Scientist: The target is a Pseudomonas helicase, possibly just one domain of it: MHQLPEPEEITKAKIRRLLTTGAIFPVMNNTRWAELINAMIDAPHMKPEFRLHSTLAPSDYCTEWDGEWHYHIHPVAEIEWIELRADSFDWLLSMLRKHNLPFSLEDGVPRVWGYTRPGMQPLWD

The starting nanobody, numbered sequentially along its chain, is: QLQLVESGGGLVQAGGSMRLSCAASRNINNDNMGWHRQAPGKQRELVAKIFAKITYYADSVKGRFTISRDNTKNTVYLQMNSLKVEDTAVYYCAAGDWLGFFDYWGQGTQVTVSS

A model of the two together, with the target as the first chain:
């Protein structure tokens, strides 16, 4: 009898394959992800929101803007990039710089990169 | 290396409460930590996990179980309330590294819920 793997195990296997084939290169780590997520959760008065692109989604897809950091943030292992907005842009940039997060400005929107792909050269801040 | 030791299991009546503890051999503040359980004849299943200030719960335990972390004691807890006979299982603490995969496991603690 077949035992189906948990959905999270299937996702992990796909991401591991992307890494081992060189399709993606890691930029973030657990410490940096935890610092980002905690900073956003700890600052509800800034109304921080995110939209993101999963490594497993079509290249032109990203989520809608979302403020539900507790319930809707994807597992960090699948996040290729996450874009951020908040009531204070200056606060947002200062937090990204304070934690040395790897971000670029994409048409004025801060984008933190979990992974990059061959041929992708973000203009790092 | 990371070592994980569970404690707090035992026998409890249905409707009762129990708190499991998972002591880690190092600081785990930025680790992906989780509780899994395995009932007799069933596959191991994720019960709850915590990463940063984000928690996840399996549907079968939402509202009854709470995962938490004490940063000063390198310890993760699972508070289990309103226990049901169906919660009877061996409970395992697990930790994941950079990619969030659970690579480190404790030996497990038995929880038995009697009717």
């Amino acid at each position: 009898m077949h035992q189906l793997p948990e959905p999270e195990e299937i996702t992990k296997a796909k991401i591991r394959r992307l890494l081992t084939t060189g399709a993606i290169f890691p930029v973030m780590n657990n410490t940096r992800w935890a610092e980002l997520i905690n900073a956003m959760i700890d600052a509800p008065h800034m109304k921080p929101e995110f939209r993101l692109h999963s490594t497993l989604a079509p290249s032109d897809y990203c989520t809608e803007w979302d403020g539900e950091w507790h319930y809707h943030i994807h597992p960090v292992a699948e996040i290729e990039w996450i874009e951020l907005r908040a009531d204070s842009f200056d606060w947002l940039l200062s937090m990204l710089r304070k934690h040395n997060l790897p971000f670029s400005l994409e048409d004025g929107v801060p984008r933190v990169w979990g992974y990059t792909r061959p041929g992708m050269q973000p203009l790092w801040d | 290396q990371l070592q994980l030791v569970e404690s707090g299991g035992g026998l409890v009546q249905a409707g009762g409460s129990m708190r499991l503890s998972c002591a880690a051999s190092r600081n785990i503040n930025n680790d992906n930590m989780g509780w899994h359980r395995q009932a007799p004849g069933k596959q191991r299943e994720l019960v709850a996990k915590i990463f940063a200030k984000i928690t996840y719960y399996a549907d079968s335990v939402k509202g009854r179980f709470t995962i938490s972390r004490d940063n000063t004691k390198n310890t993760v807890y699972l508070q289990m309330n309103s226990l049901k006979v169906e919660d009877t299982a061996v409970y395992y603490c697990a930790a994941g590294d950079w990619l969030g995969f659970f690579d480190y496991w404790g030996q497990g603690t038995q929880v038995t819920v009697s009717s």

Colleague: All structures and outcomes here are computed predictions rather than measurements, so real binding may differ.

Scientist: What happens with I54R, G100D and F101Y together?

Colleague: Binder I54 rests on target I37, G100 grazes target K12, and F101 lies against target K12 and R16. The edits are predicted to weaken binding greatly. No reliable binding pose emerges, and the cost can't be assigned to any one edit.

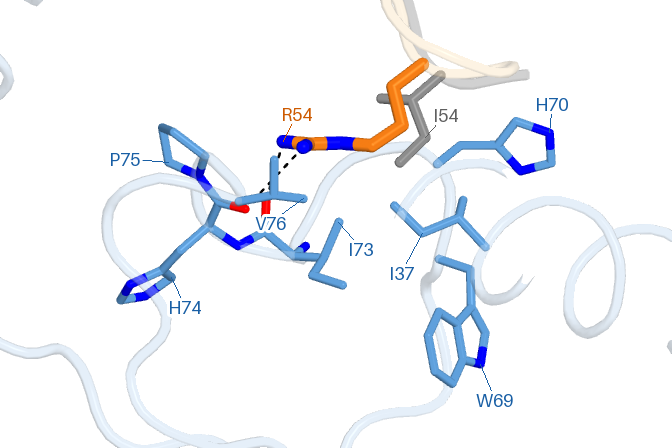
I54R, with the old side chain gray, the new one orange, and target residues including I37, H70 and I73 blue. Throughout, dashed lines are the polar contacts of just the one model drawn; the text goes by what most predictions agree on, which may be fewer bonds.

Scientist: What about K49S alone?

Colleague: This framework lysine forms a salt bridge with target E8. Predicted binding is reduced, and the nanobody's placement becomes uncertain. A short, neutral serine can't supply that charge pairing, which probably explains the loss.

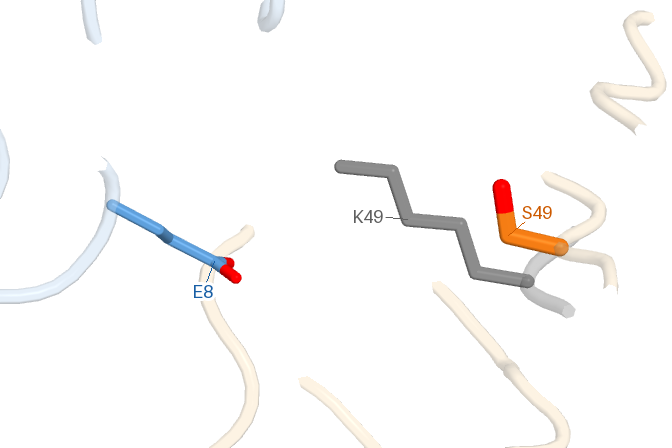
K49S beside target E8.

Scientist: And K53T, F101D and F102Y?

Colleague: In CDR2, K53 touches target N38, I41 and D42, with a backbone hydrogen bond to N38 and a salt bridge to D42. In CDR3, F101 meets target K12 and R16, while F102 has no consistent partner. This design is computed to be very unfavorable and has no dependable pose. Losing the lysine's reach and charge may contribute.

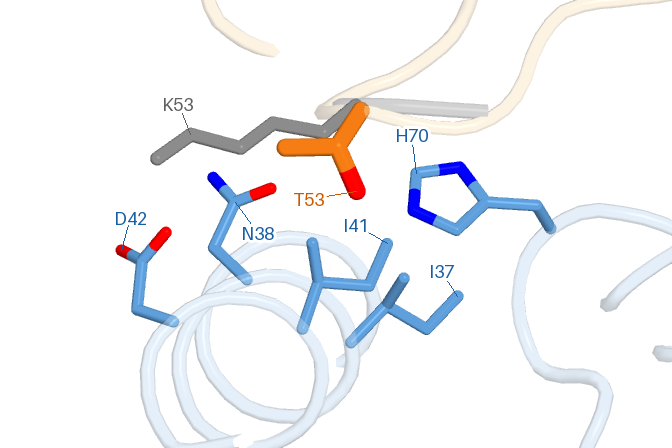
K53T overlaid on the earlier pose, near target N38, I41 and D42.

Scientist: How do A52R, D97S and L99A fare?

Colleague: Binder A52 sits against target A34 and I37, D97 brushes target N30, and L99 touches target L19. The design is predicted to bind far more weakly, with no clear placement. Arginine might crowd the target helix, and alanine might give up hydrophobic contact, but those effects aren't separated.

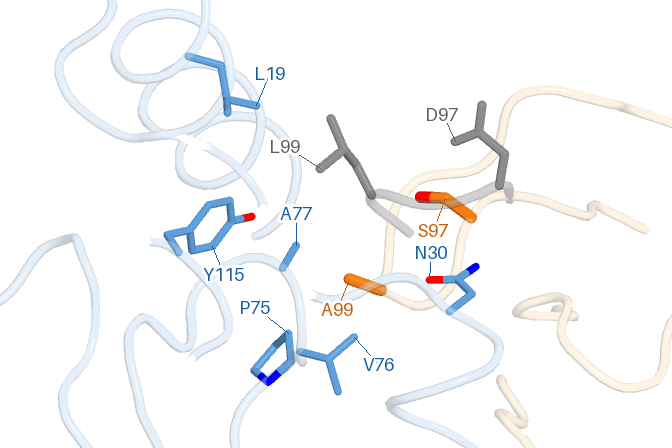
L99A and D97S overlaid on the earlier pose, with target L19, N30 and V76.

Scientist: What of F51S, F101R and F102Y?

Colleague: Binder F51 covers target N30, W33, A34, I37 and V76. F101 lies by target K12 and R16, and F102 makes no lasting contact. The combination is predicted to be very harmful, and its pose is unresolved. Plausibly, serine leaves a largely hydrophobic patch uncovered while arginine faces other positive charges.

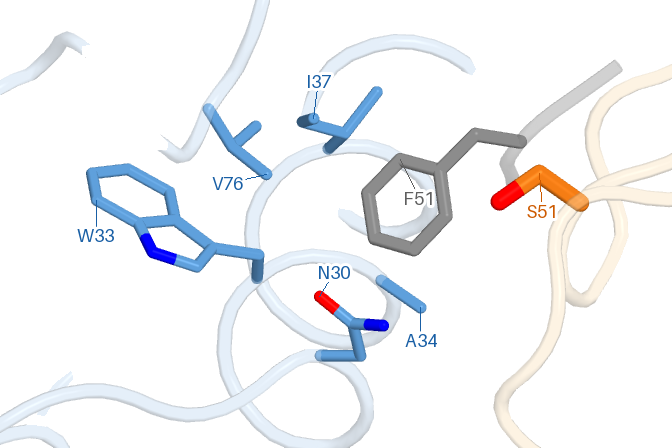
F51S among target N30, W33, A34, I37 and V76.

Scientist: Suppose the edits are A52L, T55F and F101E?

Colleague: Binder A52 contacts target A34 and I37, T55 skims target H70, and F101 contacts target K12 and R16. Predicted binding is sharply reduced. Extra bulk in CDR2 may fit poorly, though without a trustworthy pose that is a guess.

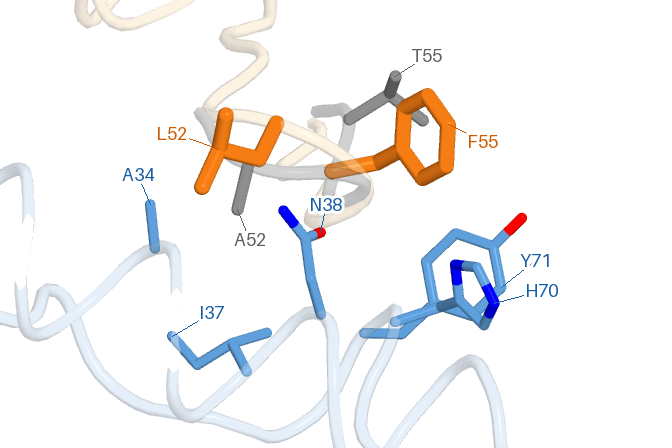
A52L and T55F near target A34, I37 and H70.

Scientist: And N32H, A52F and K53N?

Colleague: Binder N32 just reaches target N30, A52 faces target A34 and I37, and K53 engages target N38, I41 and D42. These edits are predicted to weaken binding severely, leaving no convincing pose. Every design enlarging A52 has fared badly, which suggests limited room, although other edits always came along.

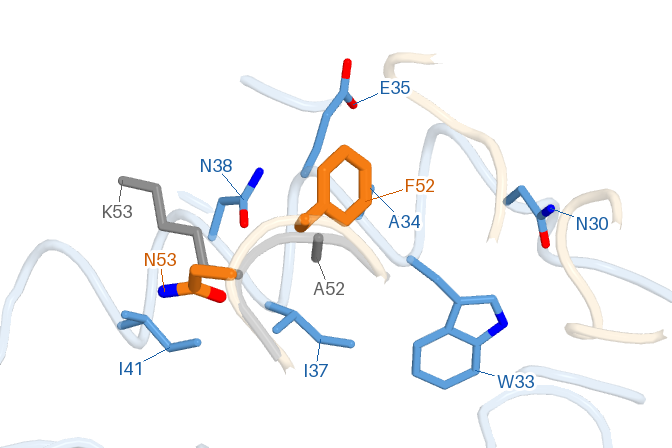
K53N and A52F overlaid on the earlier pose, by target A34, I37 and N38.

Scientist: What does W98Y do by itself?

Colleague: This CDR3 tryptophan leans on target P26 and Y115. Predicted binding is essentially unchanged, so the starting nanobody remains the current lead. The tyrosine hydrogen-bonds to the backbone of target M28 and touches target M28, N29, N30 and W33. One set of contacts seems to compensate for the other.

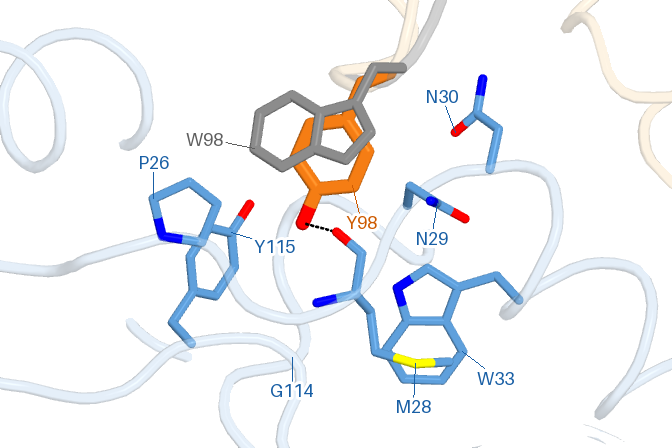
W98Y with target P26, M28, N30, W33 and Y115.

Scientist: And F101D alone?

Colleague: The phenylalanine lies against target K12 and R16. Replacing it is computed to be unfavorable. The aspartate forms a salt bridge with target R16 but also sits near negatively charged target E9. Repulsion and the lost ring may outweigh that bridge, even though binder W98 gains a backbone hydrogen bond to target N30 and contact with target V76 and A77.

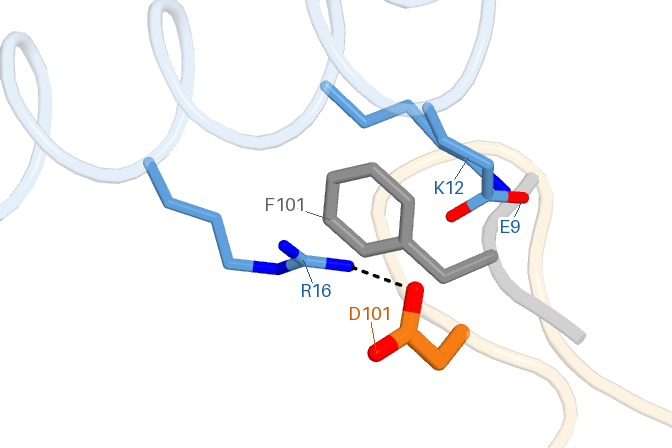
F101D near target E9, K12 and R16.

Scientist: How about I54L?

Colleague: The CDR2 isoleucine touches target I37. The edit is predicted to strengthen binding, and this design becomes the current lead. Leucine keeps that contact and also reaches target L4 and I41. It is similarly hydrophobic but branches farther from the backbone, a shape that probably suits this surface better.

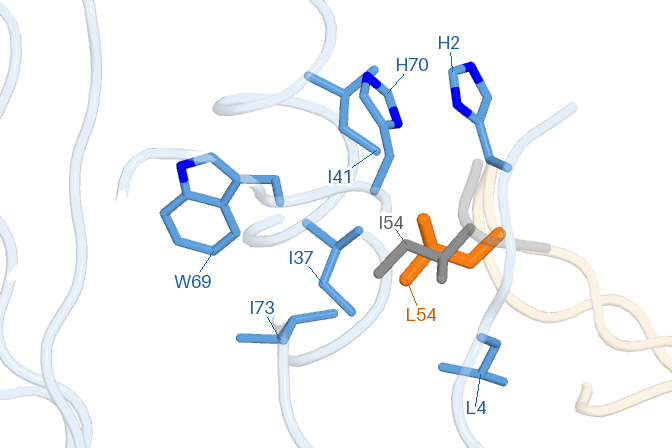
I54L among target L4, I37, I41, H70 and I73.

Scientist: With L54 in place, what does D31Y do?

Colleague: In CDR1, D31 makes only glancing contact with target N30. The edit is predicted to be very harmful, and the binder can't be placed reliably. So faint a contact doesn't explain so large a loss.

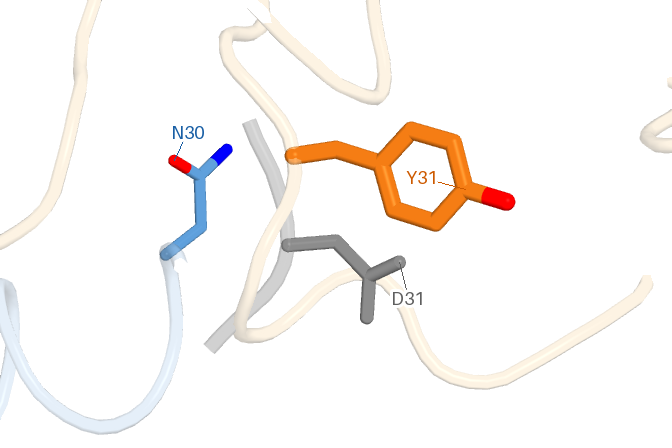
D31Y beside target N30.

Scientist: What about I28V, N30T and W98Y?

Colleague: Binder I28 has no regular partner, while binder N30 hydrogen-bonds to target T31 and touches target T31 and A34. W98 now contacts target P26, N29, W33 and V76, with a backbone hydrogen bond to target N30. Predicted binding is improved, and all three edits join the current lead.

Binder V28 still makes no steady contact, and T30 preserves the asparagine's interactions. Y98 keeps the backbone bond and nestles against target N29, N30, W33, V76 and A77, while L54 loses target I41. Since W98Y alone was neutral earlier, the gain may come from the CDR1 edits or from the combination.

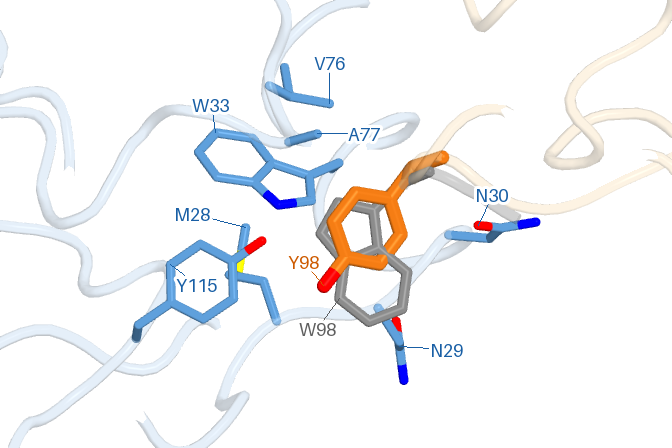
W98Y with target N29, N30, W33, V76 and A77.

Scientist: What follows from T30N, L54I and Y98W?

Colleague: Binder T30 and Y98 have the contacts just described, and L54 touches target I37, H70 and I73. This design, retaining only I28V, is predicted to bind more weakly. The pose shifts: binder N30 lacks the hydrogen bond to target T31, and W98 moves to target L19. I54 keeps the leucine's partners, and D97 gains a backbone hydrogen bond to target N30. Apparently V28 alone can't sustain the improvement.

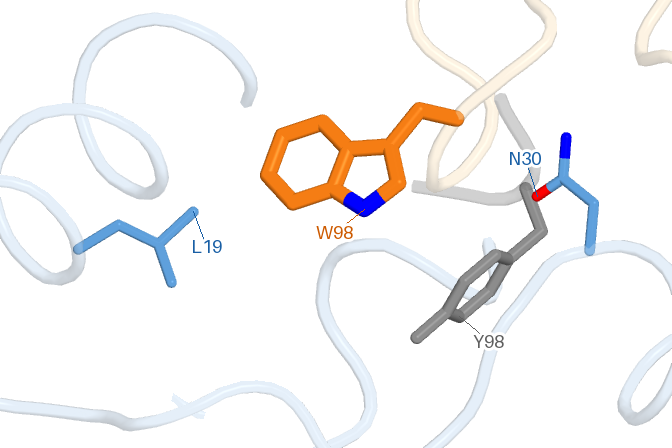
Y98W near target L19 and N30, with the old binder overlaid on the new pose.

Scientist: Back on the current lead, what about K49D?

Colleague: Here binder K49 lies against target E6 and forms a salt bridge with it. Reversing the charge is computed to be strongly unfavorable, with no credible pose. Aspartate would probably repel this acidic stretch. Together with K49S, that suggests the positive charge matters.

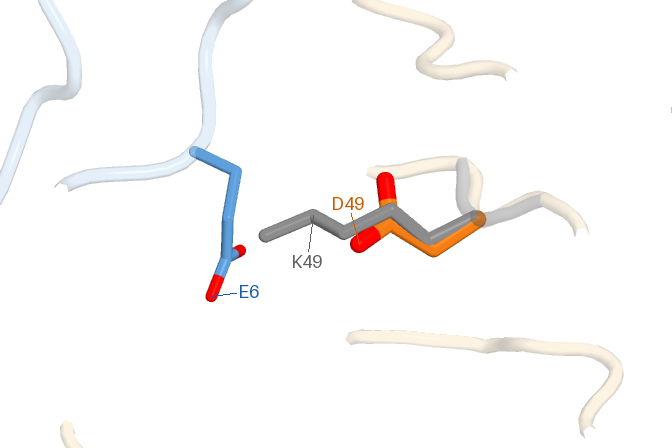
K49D overlaid on the earlier pose, beside target E6.

Scientist: And D97I?

Colleague: In CDR3, D97 only brushes target N30. Predicted binding is greatly reduced. Binder I97 and L99 gain backbone hydrogen bonds to target N30, and L54 regains target I41. However, Y98 loses its backbone bond and its contacts with target N29 and N30, picking up target P26 instead. The aspartate may help hold the loop in a shape that seats Y98 well.

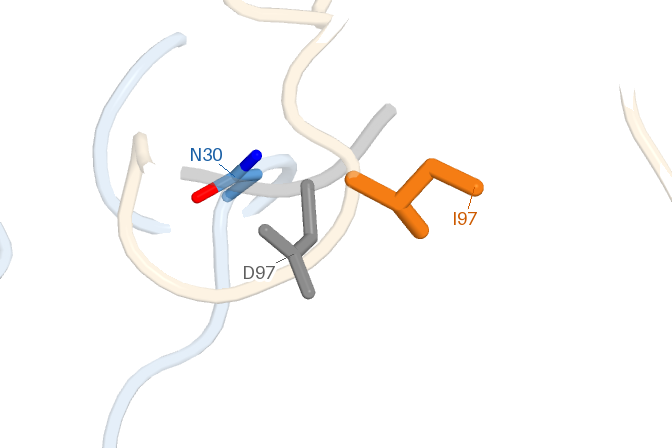
D97I next to target N30.

Scientist: How do T30D, L54I and F101Y compare?

Colleague: Binder T30 hydrogen-bonds to target T31 and touches target A34. L54 meets target I37, H70 and I73, and F101 rests on target R16. The design is predicted to bind much more weakly than the current lead, and its pose is uncertain. Undoing the leucine edit may contribute, but the other two could matter as much or more.

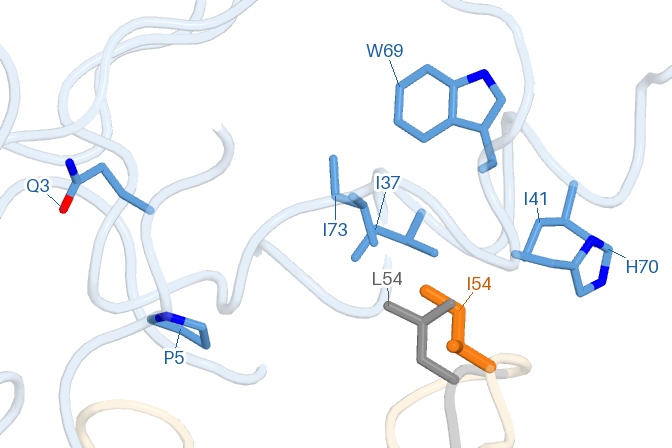
L54I among target I37, I41, H70 and I73.

Scientist: What happens with G96Y, G100D and F101D?

Colleague: In CDR3, G96 makes a backbone hydrogen bond to target N30, G100 makes one to target K12, and F101 touches target R16. Together the edits are predicted to be helpful, and they are carried forward. Y96 keeps the backbone bond, D100 has no persistent contact, and D101 forms a salt bridge with target R16. Binder Y98 gains a hydrogen bond to target W33 while losing its backbone bond to target N30, and L99 loses target A77.

A more acidic loop may suit target K12 and R16. Yet F101D alone was unfavorable, and G100D appeared in an unfavorable combination, so any benefit probably depends on the surrounding sequence.

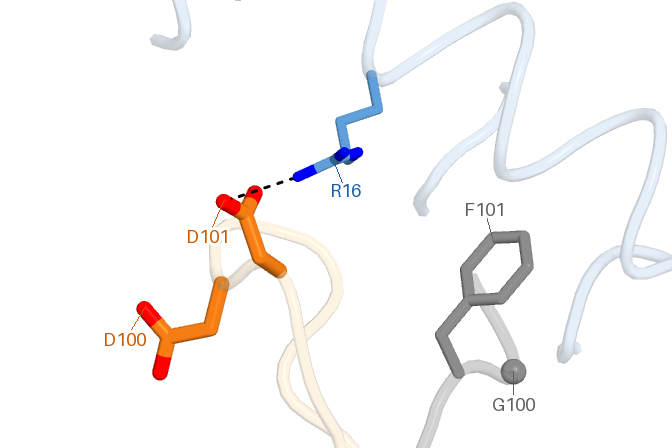
F101D and G100D near target R16, with the old binder overlaid on the new pose.

Scientist: Which design is best overall?

Colleague: That last one, which is predicted to bind far more tightly than the start and has a confidently modelled interface. It carries I28V, N30T, I54L, G96Y, W98Y, G100D and F101D: QLQLVESGGGLVQAGGSMRLSCAASRNVNTDNMGWHRQAPGKQRELVAKIFAKLTYYADSVKGRFTISRDNTKNTVYLQMNSLKVEDTAVYYCAAYDYLDDFDYWGQGTQVTVSS

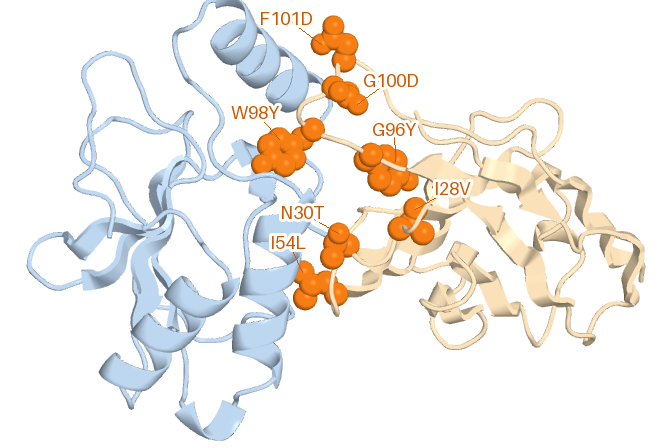
The final complex, with the target pale blue, the binder pale orange, and side chains that differ from the start as orange spheres.

Scientist: So what does this target want from a binder?

Colleague: The predictions favor a hydrophobic CDR2 face: aromatic F51 over target W33, A34 and V76, small A52 against target A34 and I37, and leucine at 54 against target I37, H70 and I73. Alongside, binder K53 pairs with target D42, Y56 covers target Q3 and L4, and T30 in CDR1 hydrogen-bonds to target T31.

In CDR3, they favor tyrosine at 98, which combines ring packing with hydrogen bonds to target M28 and W33, and leucine at 99 against target P26 and N29. With Y96 and D100 present, acidic D101 and D103 pair with target R16 and K12, respectively.

They argue against removing the positive charge at binder K49, though it isn't among the final contacts, and against bulky replacements for binder D31 or D97, however slight their contacts look. Enlarging A52, shrinking F51 or replacing K53 in the binder also looks risky, although that evidence comes only from combined edits.